# Binder variants against an archaeal Mrr domain protein

The surface covered by the binder lay mainly along the helices near the target's N terminus, where hydrophobic and basic side chains were bordered by several loops. The target was an archaeal type IV restriction endonuclease Mrr domain-containing protein, and the sequence used may represent a single domain of it. The binder was a helical minibinder of 65 residues.

Target sequence: MSTKEIYRMVLKYLSDNATPAIKHRYRLKESIMKMGPAGFSFESYVGQILRHFGYKVKSIGAKMQGRCVIHEVDLALESENGKKWLVECKYHNFPGRYTGLKESLYTHARFLDLGEKFDNEMLVCNTKVSPEAITYATCIGQRILSWRFPQNMGLETMIEQKKLYPVTILGPSKKELYLLSENNIMIAKDLLDVDLYELAQKTRIPIKRLVFLQRLTNQIIG

Starting binder sequence: GRKERRAREQAYLKREILRVLAMFRAAERSGLVPDAETDAMAYRILDQLDELDSVEWLMEEDAKQ

All structures, and all judgments of whether a change strengthened, weakened or maintained binding, were computed rather than measured. Each design was made from the best one so far, called the working design, and compared with it.

## The helix faces opposite target Y7 to N17

The first change was E28I, in binder helix 1. The starting design could not be placed reliably on the target, so the glutamate had no assignable contacts. The variant ranked far better and became the working design. I28 rested against target N17. Isoleucine may have suited this site because it can cover a neutral side chain without the cost of stripping water from a carboxylate.

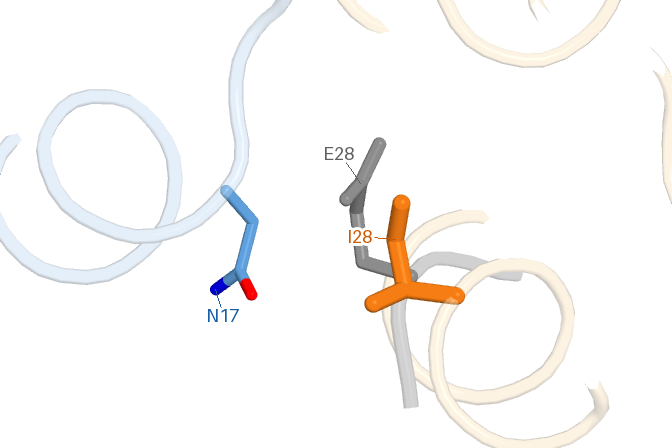
Binder change E28I beside target N17, with the old side chain in gray, the new one in orange and the target in blue. Throughout, dashed lines are the polar contacts of just the one model drawn; a bond that most other predictions lack is treated as absent in the text.

F24Y+L49M altered both binder helices. F24, in helix 1, had touched target L14 and N17, while L49, in helix 2, had lain against target Y7 and V10. The pair was predicted to bind much more tightly, and both changes were carried forward. Y24 now met target Y13 and L14, and M49 kept the leucine's partners. A flexible methionine may have fitted the hydrophobic surface more closely, or the tyrosine ring may have sat better, but the two contributions were not separated.

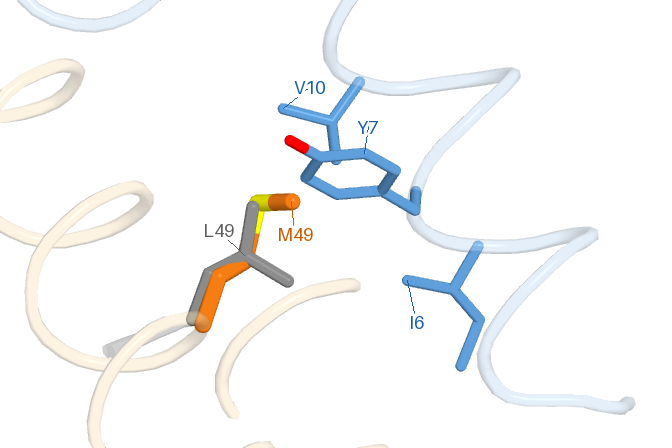
Binder change L49M with target I6, Y7 and V10.

E51Y replaced a helix 2 glutamate that only grazed target K128. This design ranked far worse and was set aside. The tyrosine made equally marginal contact with K128, and the neighboring binder D50 lost its salt bridge to target R25. Exchanging an acid for a bulky ring may have disturbed the charge pairing next to this basic region.

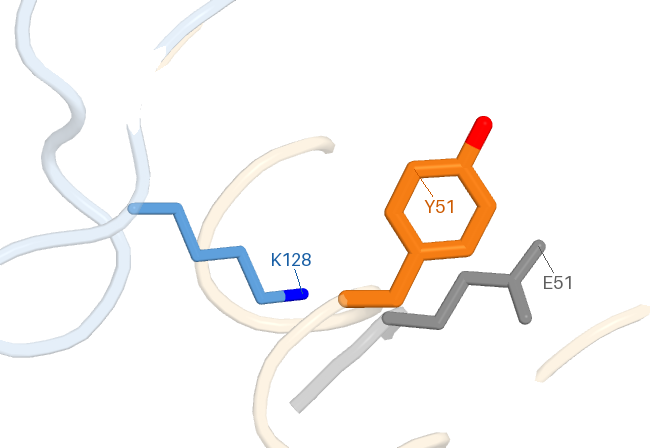
Binder change E51Y near target K128.

L21W+I45Y introduced an aromatic residue into each helix. Binder L21 had contacted target V10 and Y13, and binder I45 had also touched V10. The combination was expected to reduce affinity sharply and was not kept. W21 lay against target M9 and V10, Y45 met target V10 and L14, and binder I17 parted from target I6. The large rings probably crowded the area around V10, although either could have been responsible.

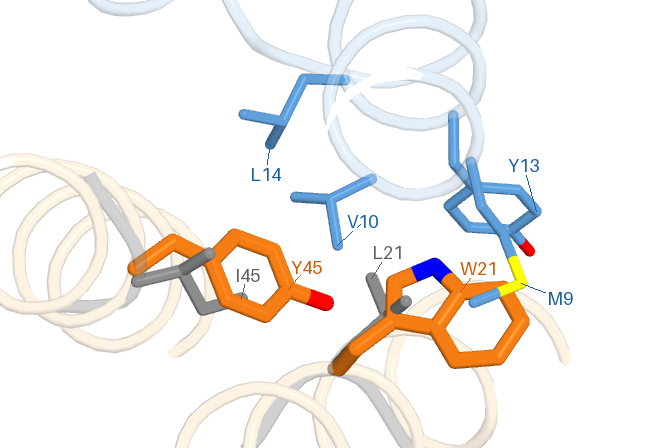
Binder changes L21W+I45Y with target M9, V10, Y13 and L14.

## The edges at target T19 and the N terminus

D35E lengthened a side chain early in helix 2 that had no consistent contact with the target. The design ranked better, and E35 joined the working design. The glutamate touched target T19, a loop residue, and binder L46 gained contact with target Y26. No salt bridge appeared at position 35, which suggested that the larger side chain helped by meeting the loop and slightly reseating the helix.

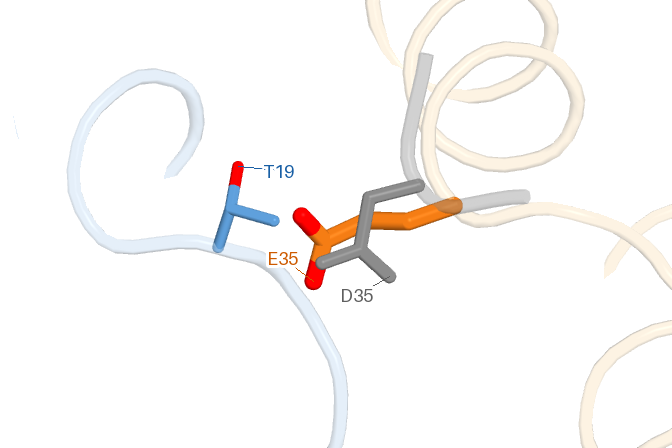
Binder change D35E beside target T19.

In helix 1, K14R exchanged one basic residue for another. The lysine had hydrogen-bonded to the backbone of target M1 and leaned on target T3 and I6. Predicted binding was essentially unchanged, so K14 stayed. The arginine hydrogen-bonded to T3 instead and still touched I6, apparently an even trade of polar partners.

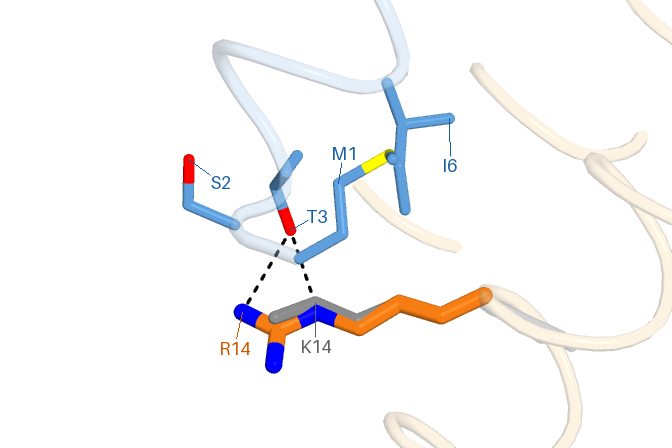
Binder change K14R with target M1, S2, T3 and I6.

## The basic patch and the surface around target Y7

S54L changed a helix 2 serine that sat against target G96 and Y98, with hydrogen bonds to the G96 backbone and to target K128. By the model, the variant was far less likely to bind, and it was dropped. It no longer had a dependable position on the target. Leucine lacks a hydroxyl and needs more room, so it probably could not reproduce the serine's close, polar approach to the loop.

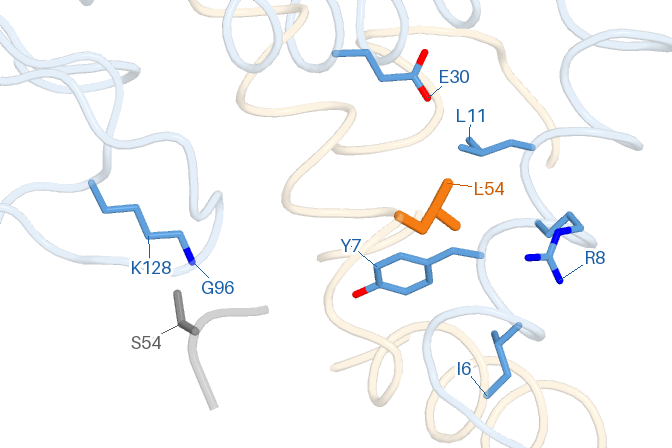
The S54L variant laid onto the earlier design's pose, with target I6, Y7, R8, L11, E30, G96 and K128.

One helical turn earlier, D50P replaced an aspartate that formed salt bridges with target R25, K29 and R148, and whose backbone hydrogen-bonded to target K128. The change was predicted to be severely damaging, and D50 was retained. The resulting complex was too uncertain for contacts to be assigned. Proline removed the negative charge facing the basic cluster and may also have distorted helix 2, and either effect could account for the result.

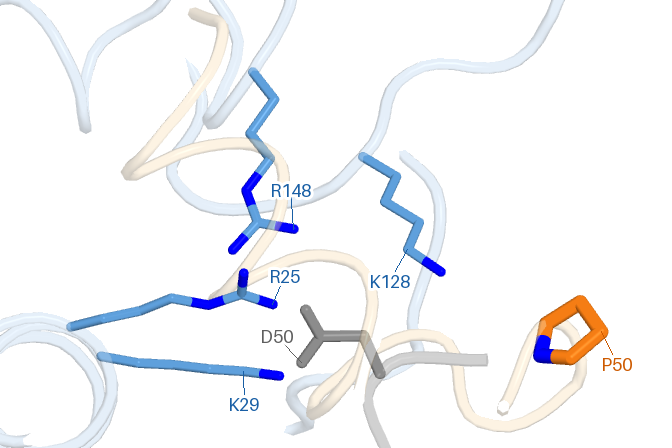
The D50P variant superimposed on the earlier design's pose, with target R25, K29, K128 and R148.

M49F+E56H also lay in helix 2. M49 had nestled against target Y7, V10 and L11, with a hydrogen bond from its backbone to Y7, and E56 had touched and hydrogen-bonded to target T3. The design was predicted to bind much more weakly, and neither change was adopted. F49 met target I6, Y7 and V10 but not L11, while H56 found no lasting partner. Binder I17 lost contact with target I6, and binder L52 and D53 lost their packing and hydrogen bond, respectively, with target Y7. The rigid ring may have upset the fit around Y7, but the missing bond to T3 could also have mattered.

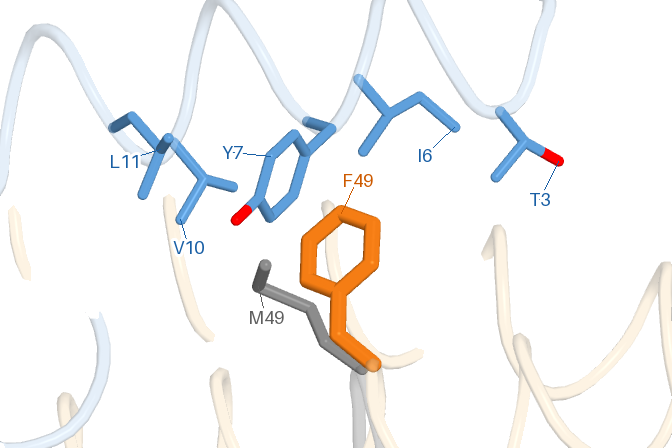
Binder change M49F with target T3, I6, Y7, V10 and L11.

## The T19 loop and binder helix 1

E35Q removed the charge from the binder glutamate that rested on target T19. The ranking hardly moved, and the working design kept E35. Glutamine preserved the contact, while binder D39 gave up its packing and hydrogen bond with T19 and touched target I22 instead. A negative charge at position 35 therefore appeared unnecessary.

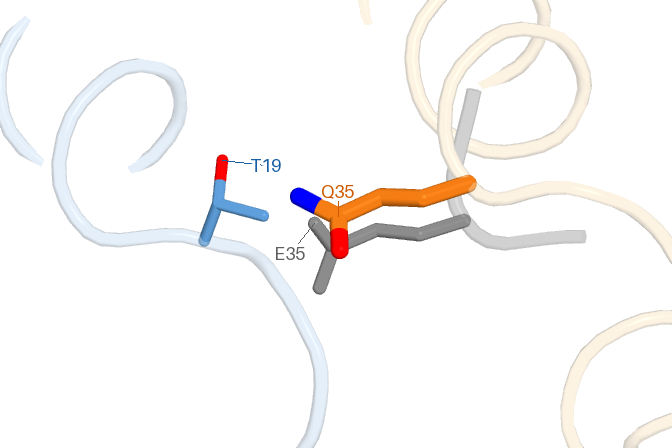
Binder change E35Q beside target T19.

L21S put a small polar residue in place of a helix 1 leucine that, in this working design, contacted target M9, V10 and Y13. The change was predicted to be tolerated, with no gain, and L21 remained. Serine only brushed V10. Binder I17 also lost contact with target I6, as did binder I45 and M49 with target V10. The contacts did not explain why these losses cost so little.

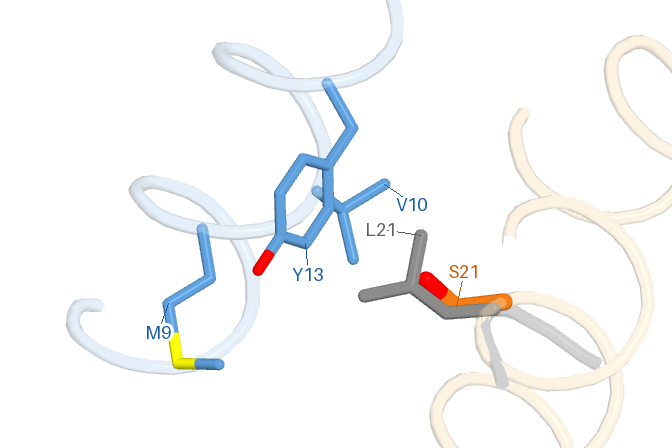
Binder change L21S with target M9, V10 and Y13.

Near the start of helix 1, K3R replaced a lysine with no persistent target contact. The design ranked about level with the working design and was not taken forward. Arginine likewise found no partner, as might be expected of a conservative change away from the interface.

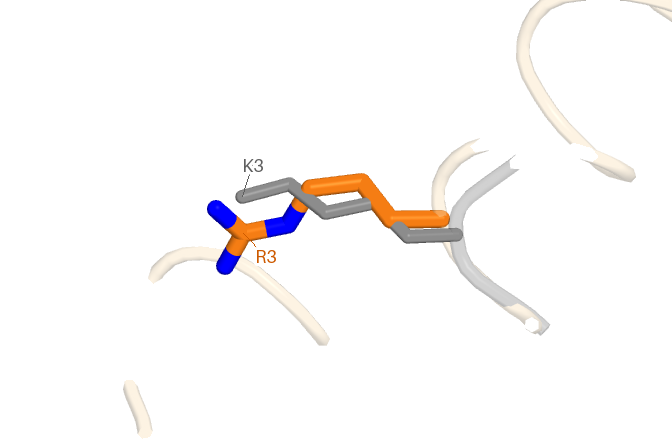
Binder change K3R, with no target residue close enough to be drawn.

## Helix 2 along target L14 to Y26

L46V shortened a binder side chain that lay among target L14, R25 and Y26. A large reduction in affinity was expected, so leucine was kept. Valine made only glancing contact with L14. Binder D50 lost its salt bridge to target R25, and binder D39 separated from target T19. The shorter, beta-branched residue probably left the site underfilled and loosened the seating of helix 2.

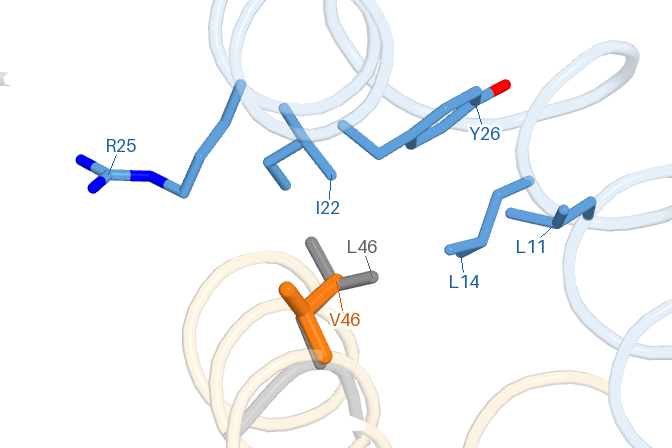
Binder change L46V with target L11, L14, I22, R25 and Y26.

E35L substituted a hydrophobic residue for the binder glutamate touching target T19. The model found this design about as likely to bind as the working design, which was left as it was. Leucine also rested on T19. Glutamate, glutamine and leucine are all bulkier than the original aspartate, and their similar rankings suggested that touching the loop mattered more than polarity.

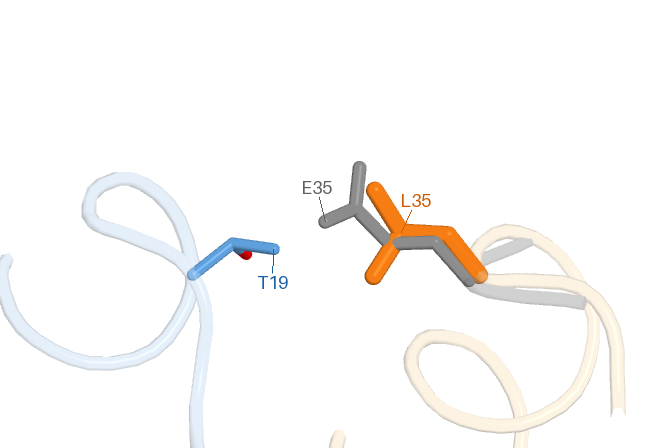
Binder change E35L beside target T19.

A42Y enlarged a binder alanine that sat against target I22. The variant ranked far worse and was discarded. Tyrosine reached target L14 and Y26 instead, binder L18 gained contact with target M9, and binder D50 formed a salt bridge with target K128. However, binder I28 left target N17, and target T19 lost both its contact with binder E35 and its hydrogen bond with binder D39. The ring may have wedged this end of the binder away from the target.

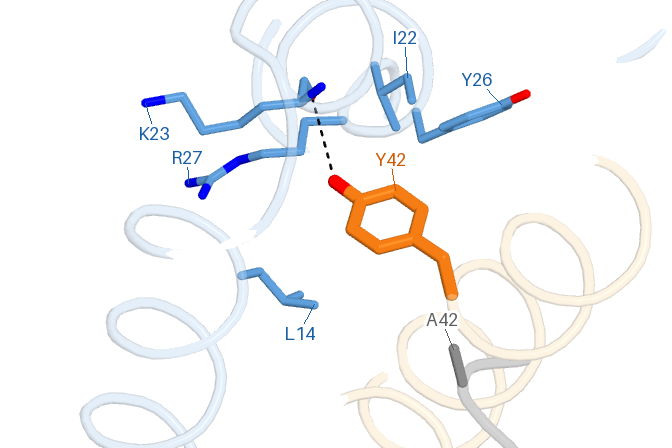
Binder change A42Y with target L14, I22, K23, Y26 and R27.

Y43E placed an acid where a binder tyrosine had lain across target I22 and R25. The predicted effect was neutral, and Y43 stayed. Glutamate kept the I22 contact and formed a salt bridge with target R25. Binder D39 also gained contact with I22, but binder D50 lost its salt bridge to target R148. The new charge pair may simply have offset what was given up.

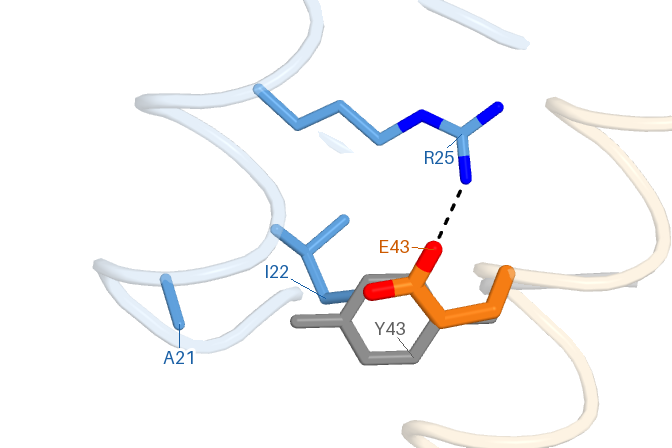
Binder change Y43E with target A21, I22 and R25.

## The interface as a whole

The highest-ranked design carried F24Y+E28I+D35E+L49M. It ranked far better than the start, and its interface was predicted with confidence.

Final binder sequence: GRKERRAREQAYLKREILRVLAMYRAAIRSGLVPEAETDAMAYRILDQMDELDSVEWLMEEDAKQ

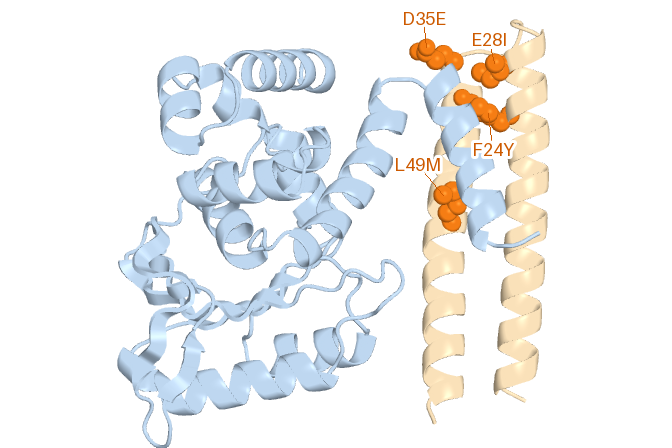
The whole final complex, with the target in pale blue, the binder in pale orange and the side chains that differ from the start as orange spheres.

Helix 2 carried most of the modelled interface. The predictions favored aspartate at binder position 50, facing target R25, K29 and R148, and a small hydrogen-bonding serine at 54, against the target G96 loop. They also favored a small residue at 42, the full reach of leucine at 46, and glutamate over tyrosine at 51. Binder M49 against target Y7, V10 and L11, and binder Y24, finally against target L14 and N17, were supported only as a pair. Binder D47 and D53 added salt bridges to target R25 and K29, respectively, and binder W57 covered target G96 to Y98, although these positions were never varied.

Toward the edge, the predictions favored isoleucine over glutamate at binder position 28, and a residue at 35 able to touch target T19, whether charged or not. Binder positions 3 and 14 accepted arginine, 21 accepted serine and 43 accepted glutamate. The changes to avoid, by the model, were proline at 50, leucine at 54, valine at 46, tyrosine at 42 or 51, and the combinations L21W+I45Y and M49F+E56H. Overall, the predictions favored closely sized hydrophobic side chains along the target helices, with acidic and small polar residues facing the basic patch and its adjoining loop.